# Reading a binder's interface with an HK97 gp10 family protein

The binder covers a surface of helices, loops and an exposed strand edge on an HK97 gp10 family phage protein from Acinetobacter. It is a 67-residue minibinder. Structures and binding outcomes alike are computed, and none has been checked by experiment.

Target sequence: MSWKGYKPTQFALDVIEESEEHVKKIAGVGLQSVVAGSPVMDGAYRGNHRISINEEDHTFDENIKDLGGQSTIAKESAKIVRFKLGDKLYIQNNAPYAIRLENGWSDQAPNGVYSIAFMNMRNVK

Starting binder: MSLREKFRELLKRNPSREEVLEFFREMLREIFSPRRPGSVIVIEVPGNPETIIELIEEFAEEFEKAQ

Structure prediction before any mutation:
């Protein structure tokens, strides 16, 4: 952090904390959006949304299934808690068919999944 | 106009604490805007993140000294 060896002012600390919480809010909206917007197939797509910090998570495990989405939200939301200003936060789904779903292949997501999440995230106040 | 110039113009108007907080919210909202390279959504500070953190502290100190 830029204040190593300094004790930042309380005003600066408040701004930094507010910024971190705002990013966590944006990320939470993104995670909720991709889970809610996922086609309800066997649950593998919905179960494979990944939050990661500073390194992308390129994994996909078709045996991880989450038809309702709540297990995925709980597991991945816990990763968001660790975000600090200066980190890189990634949201992705590495299913081999993810691009086809994004192009409207499923009637359940005619406008894609990550495209909708992206719009929602950019509108967070 | 650079962020420094914008902040100094704000300070000339004798801003309230809330006006300065809103300046920081707008600045940080732009810096931390989500991006979508390919099939990944990413949130990151463009460039060197320590520079942005240092700028926040510098601006906050300038405001407090102007009180």
């Amino acid at each position: 952090m830029s204040w190593k060896g300094y004790k930042p002012t309380q005003f600066a600390l408040d701004v930094i904390e507010e910024s971190e919480e705002h990013v966590k809010k944006i990320a939470g909206v993104g995670l909720q959006s991709v889970v809610a917007g996922s086609p309800v197939m066997d649950g593998a797509y919905r179960g494979n949304h990944r939050i990661s910090i500073n390194e992308e998570d390129h994994t996909f495990d078709e045996n991880i299934k989450d038809l309702g989405g709540q297990s995925t939200i709980a597991k991945e939301s816990a990763k968001i808690v660790r975000f600090k200003l200066g980190d890189k936060l990634y949201i992705q789904n590495n299913a081999p068919y993810a691009i086809r779903l994004e192009n409207g292949w499923s009637d359940q997501a005619p406008n894609g999944v990550y495209s909708i999440a992206f719009m929602n995230m950019r509108n967070v106040k | 106009m650079s962020l420094r110039e914008k902040f100094r113009e704000l300070l000339k108007r004798n801003p309230s604490r809330e006006e300065v907080l809103e300046f920081f919210r707008e600045m940080l909202r732009e810096i931390f805007s989500p991006r979508r390279p390919g099939s990944v959504i990413v949130i990151e500070v463009p460039g060197n993140p320590e520079t942005i953190i240092e700028l926040i502290e510098e601006f906050a100190e300038e405001f407090e000294k102007a009180q």

Each round makes substitutions in the parent sequence, the best binder so far, and is compared with it.

## Round 1

Should L28P, V40D, E44K and E64A make the binder worse than the parent sequence?

Prediction: Yes, worse, so the parent stays.

No reliable pose emerges, leaving only inference. Proline may disrupt helix 2 where L28 meets target S19, V40D puts charge beside target Q92, and E44K turns a salt bridge with target K88 into likely repulsion. E64A removes a hydrogen bond to the target's F11 backbone.

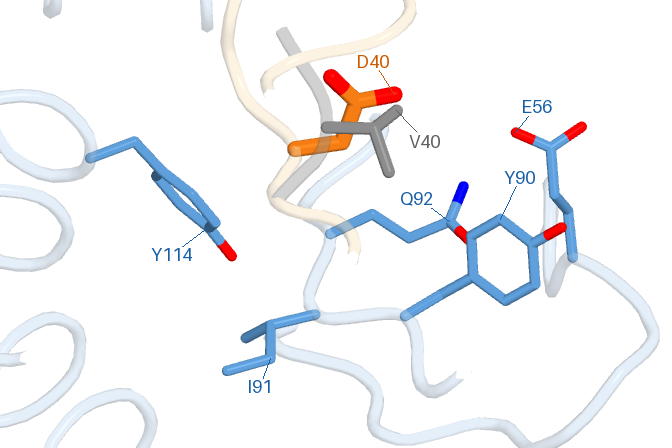
V40D is shown near target Y90, I91 and Q92, with the old side chain gray, the new one orange and target residues blue. Only one of the repeated predictions is pictured each time, with dashes for its possible hydrogen bonds; the text follows the consensus of the predictions, so the two can differ.

## Round 2

Are R17Y, E44W, P49N and E50N a good or bad idea for binding?

Prediction: Bad; binding drops, and the parent stays.

Again the pose is uncertain. Aromatic replacements cannot make the salt bridges that R17 and E44 form with target D14 and K88, which may matter. In helix 3, P49 originally touches target G86, while E50 has no steady partner.

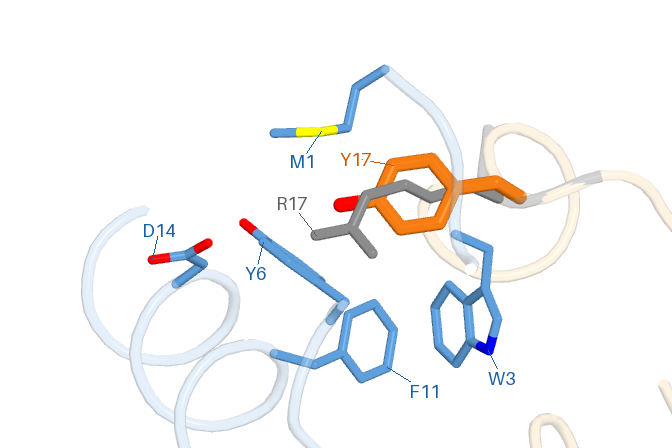
R17Y is shown with target Y6, F11 and D14.

## Round 3

How should the variant with R29K and P49L rank against the parent sequence?

Prediction: Above it, and both substitutions carry forward.

Loop residue R29 lies near the target's like-charged K125, whereas lysine only grazes target H22. Leucine at 49 keeps the contact with target G86 and adds L85. Less repulsion, more hydrophobic burial or both could explain the gain.

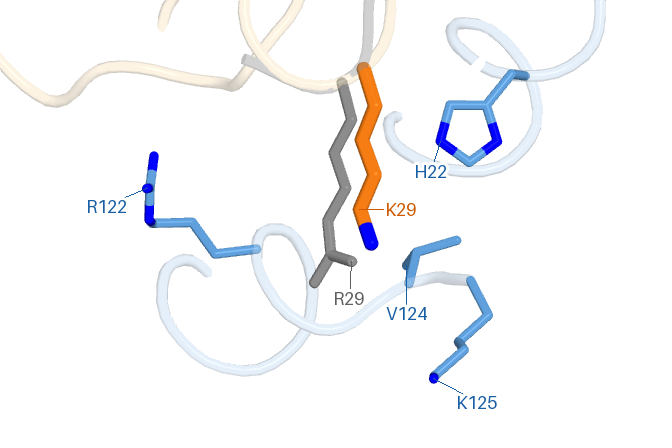
R29K is shown with target H22 and K125.

## Round 4

Could R25L, F32A, I41V and F63L cost the binder some grip?

Prediction: Yes, the grip loosens greatly, and the parent stays.

The pose shifts. L25 cannot keep the salt bridge to target E18, and A32 abandons target V23 and L85. V41 retains its strand pairing but loses target Y114 and F118, while L63 trades target F11 for W3. Smaller side chains probably leave several hydrophobic patches underfilled.

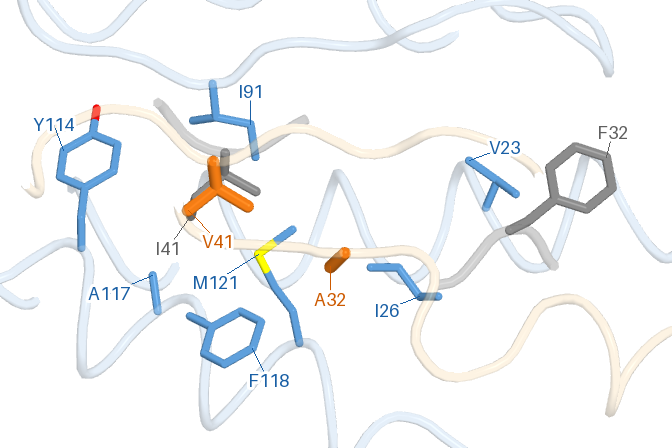
I41V and F32A are shown with target V23, Y114, F118 and M121.

## Round 5

Would S16T with E57M be expected to bind worse than the parent sequence?

Prediction: No, better, and both substitutions carry forward.

Loop position 16 has no steady target contact before or after. In helix 3, E57 lies against target W3 and P8, while methionine reaches T9 and L13, plausibly suiting this largely nonpolar surface better. Binder R17 also gains a hydrogen bond to the target's Y6 backbone.

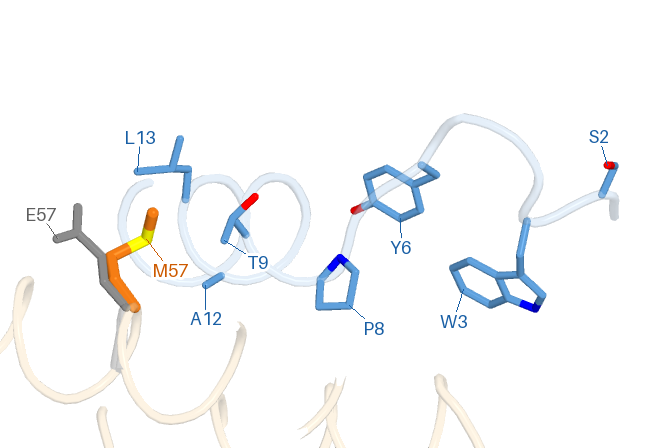
E57M is shown with target W3, P8, T9 and L13.

## Round 6

F32Y, P34I, V45P and I56M: good or bad for binding?

Prediction: Good; affinity rises, and all four carry forward.

Tyrosine keeps the ring against target V23 and L85, adds F83, and hydrogen-bonds to the backbone of G86 and D87. Its hydroxyl suits a hydrophobic patch rimmed by polar backbone, though its contribution is not isolated. I34 retains target F118 and M121 but loses I26 and R122, P45 settles against target G86, and M56 exchanges target I16 for V15. Binder S39 gains hydrogen bonds with target N93.

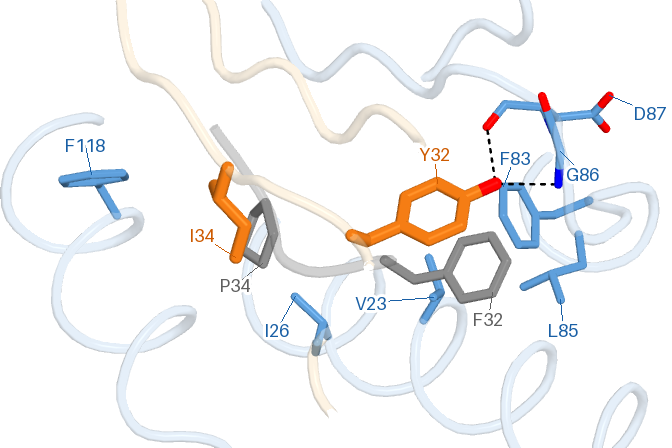
F32Y and P34I are shown with target V23, F83, L85, G86, D87 and F118.

## Round 7

Where does the variant with R25A, L28M, R36A and F63A rank?

Prediction: Below the parent sequence, which stays.

The alanines remove salt bridges from R25 to target E18 and from R36 to target E102, along with F63's contact with target F11. M28 gives up target I16 but gains a backbone hydrogen bond to S19. The losses apparently outweigh that addition.

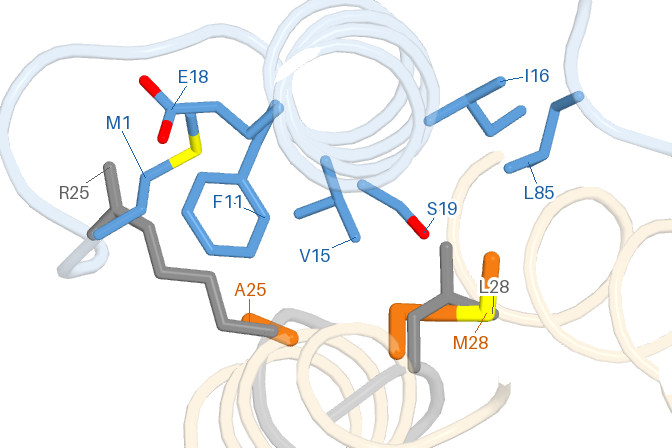
L28M and R25A are shown with target V15, I16, E18 and S19.

## Round 8

Might R25I and F63M weaken the binder's hold?

Prediction: Yes, greatly, and the parent stays.

Isoleucine still touches target E18 but cannot pair with its charge. Methionine leaves target P8 and F11 for W3, and binder R17 loses its bond to target Y6. A flexible chain may be a poor replacement for a flat ring beside proline and phenylalanine.

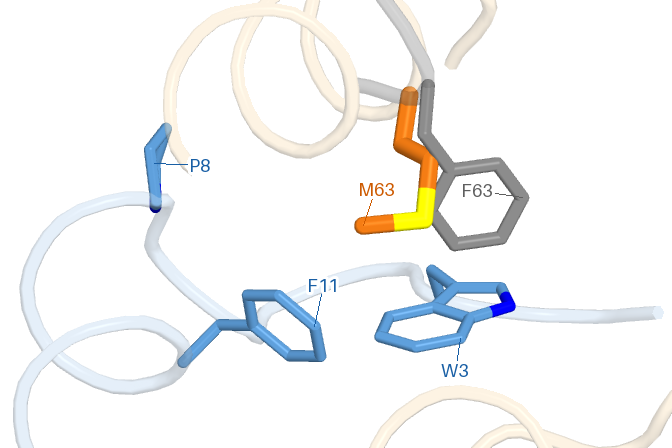
F63M is shown with target W3, P8 and F11.

## Round 9

In choosing what to keep, should we expect worse binding from R17M, V20W, R25K and V40I?

Prediction: Yes, far worse, so the parent stays.

M17 loses target F11 and the hydrogen bond to Y6, while bulky W20 turns from target F11 to W3. K25 preserves the salt bridge to target E18, and I40 still meets target Q92. Disruption around the target's F11 is therefore the likelier cause.

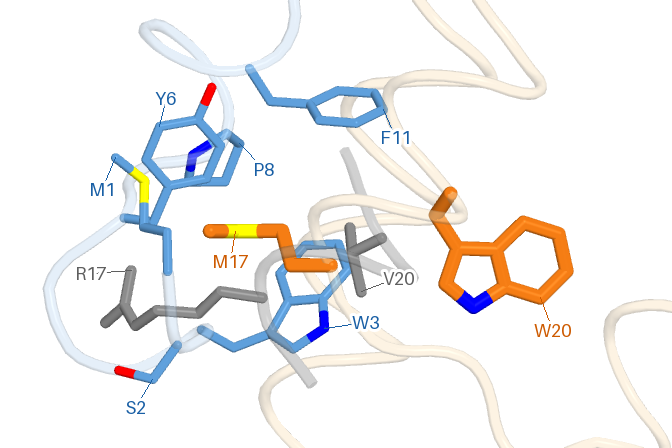
R17M and V20W are shown with target W3, Y6 and F11.

## Round 10

Is combining I34L, I41N, I53E and F63M a good idea?

Prediction: No; binding drops sharply, and the parent stays.

The pose shifts, and N41 loses both the backbone pairing with target I91 and contact with A117, F118 and M121. L34 also loses target M121, E53 brings charge against target I16, and M63 again moves to target W3. Polar side chains probably fit these greasy sites poorly.

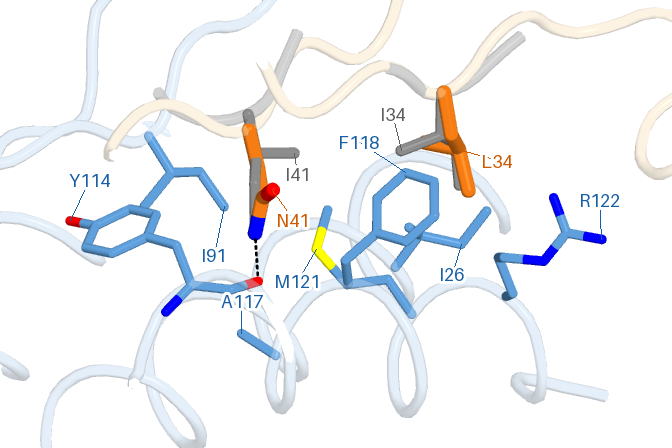
I41N and I34L are shown with target I91, Y114, F118 and M121.

## Round 11

How should L21Q with V42A be ranked against the parent sequence?

Prediction: Level with it, and neither is carried forward.

Q21 keeps leucine's contact with target F11 and adds a hydrogen bond to Y6. On strand 2, A42 retains target Y90 but loses K88, and binder E44's salt bridge to target K88 also goes. These changes seem either minor or mutually offsetting.

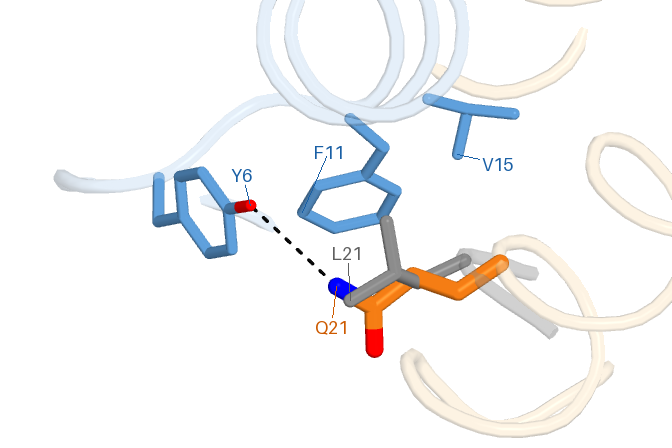
L21Q is shown with target Y6, F11 and V15.

## Round 12

Could V20L and F63M loosen the binder's grip?

Prediction: Yes, it loosens, and the parent stays.

L20 meets target F11 just as valine does. M63 holds target P8 this time but still loses F11, and binder R17's bond to target Y6 disappears. The missing ring is a plausible cause, although V20L may contribute.

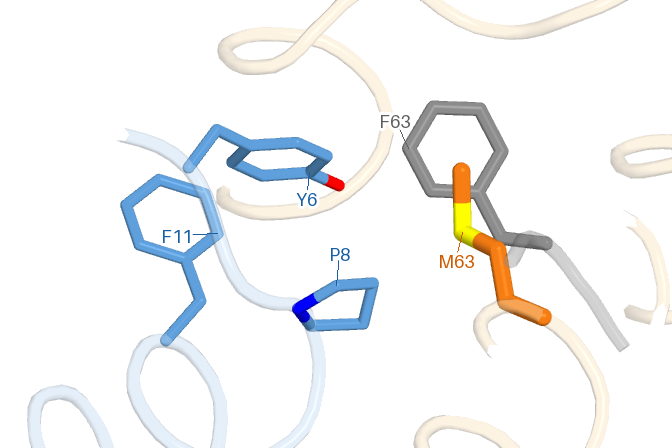
F63M is shown with target Y6, P8 and F11.

## Round 13

Should R17I, S39H, I41M and P45T bind worse than the parent sequence?

Prediction: Yes, far worse, so the parent stays.

I17 loses the hydrogen bond to target Y6, and H39 loses those to target N93. M41 preserves isoleucine's contacts. T45 bonds to the backbone of target G86 and D87, while binder Y32 stops doing so. The lost polar anchors probably matter more than the new ones.

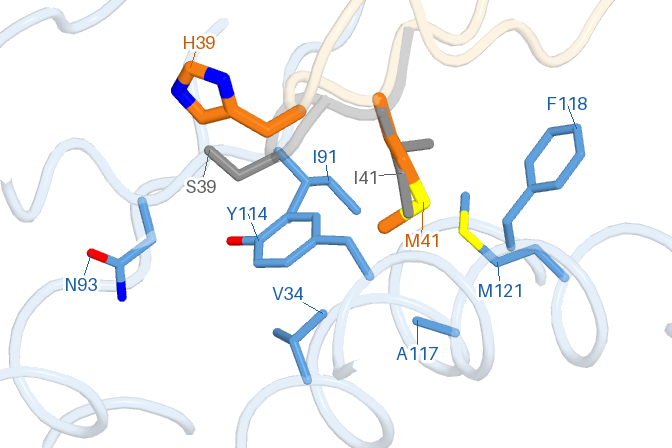
I41M and S39H are shown with target I91, N93, Y114 and F118.

## Round 14

F24L with R36A: good idea or bad?

Prediction: Neither; binding holds steady, and the parent stays.

L24 keeps target F11 but loses A12 and V15. A36 keeps target F118 but loses Y114, S115 and the salt bridge to E102. The contacts do not readily explain this tolerance, though binder M57 picks up target A12 and L13. R36A thus seems less likely to explain round 7's decline.

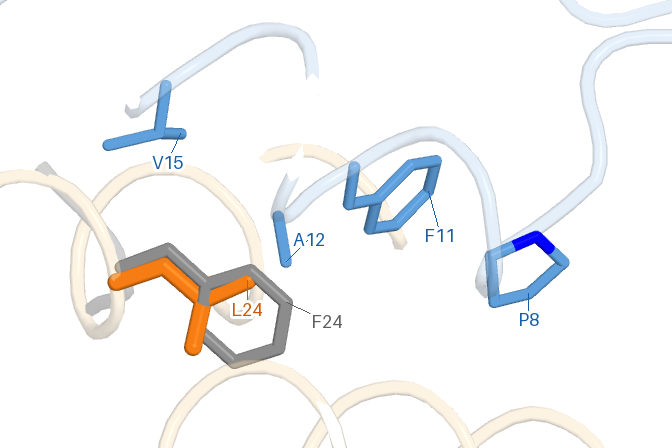
F24L is shown with target F11, A12 and V15.

## Round 15

Where should Y32K with G38P rank?

Prediction: Far below the parent sequence, which stays.

K32 keeps target V23 but swings toward H22 and I26, abandoning F83, L85 and tyrosine's hydrogen bonds. Position 38 only brushes the target either way, yet proline may distort its loop, since binder R36 and S39 also lose contacts.

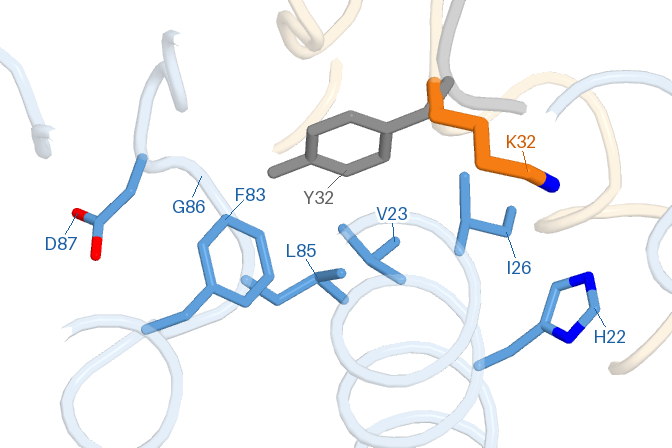
Y32K is shown with target H22, V23, F83, L85, G86 and D87.

## Round 16

Could V20A and V42F cost the binder some of its hold?

Prediction: Yes, a great deal, and the parent stays.

A20 still touches target F11 and adds W3. F42 keeps target Y90 and trades K88 for E56, while binder R17 loses its bond to target Y6. The ring may crowd the paired strands, but the contacts do not clearly explain so large a drop.

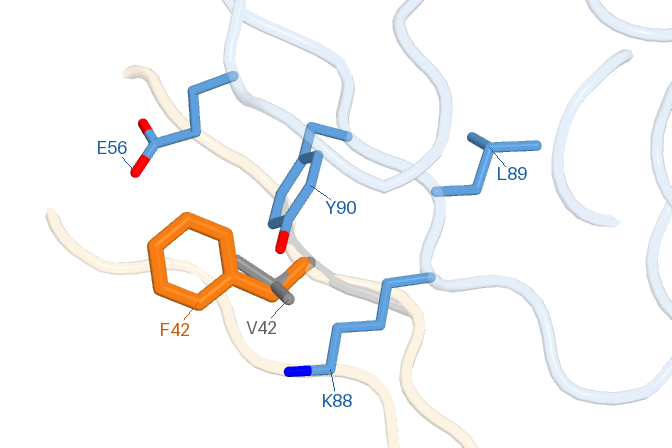
V42F is shown with target E56, K88 and Y90.

## What this target wants

The best design comes from round 6 and is predicted to bind far better than the start, with a confidently modelled interface. It carries S16T, R29K, F32Y, P34I, V45P, P49L, I56M and E57M.

Final binder: MSLREKFRELLKRNPTREEVLEFFREMLKEIYSIRRPGSVIVIEPPGNLETIIELMMEFAEEFEKAQ

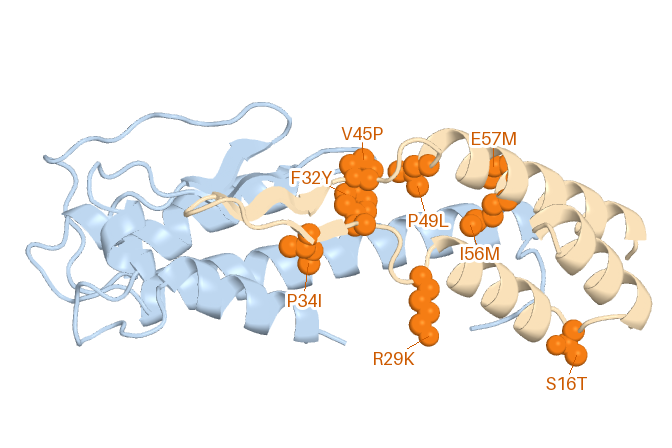
The final complex shows the target in pale blue, the binder in pale orange and side chains that differ from the start as orange spheres.

The predictions favor a binder strand paired with target L89 and I91 through I43 and I41, with hydrophobic side chains at 34 and 41 covering target F118 and M121. Small S39 extends the pairing to target N93. Tyrosine at 32 supplies both a ring and hydrogen bonding for the target's F83 to D87 loop, with L49 alongside.

Around target P8 to I16, they favor nonpolar helix faces, including V20, L28, M56, M57 and aromatic F63. Arginine is favored at 17, bonding to the target's Y6 backbone, and at 25, pairing with target E18. Every variant replacing R17, V20, R25 or F63 fares worse, though always alongside other substitutions. Positions 21, 24 and 36 appear more forgiving.

The predictions argue against alanine or lysine at 32, a polar side chain at 41, bulk at 39 or 42, and proline at 28 or 38, with the caution that none is tested alone.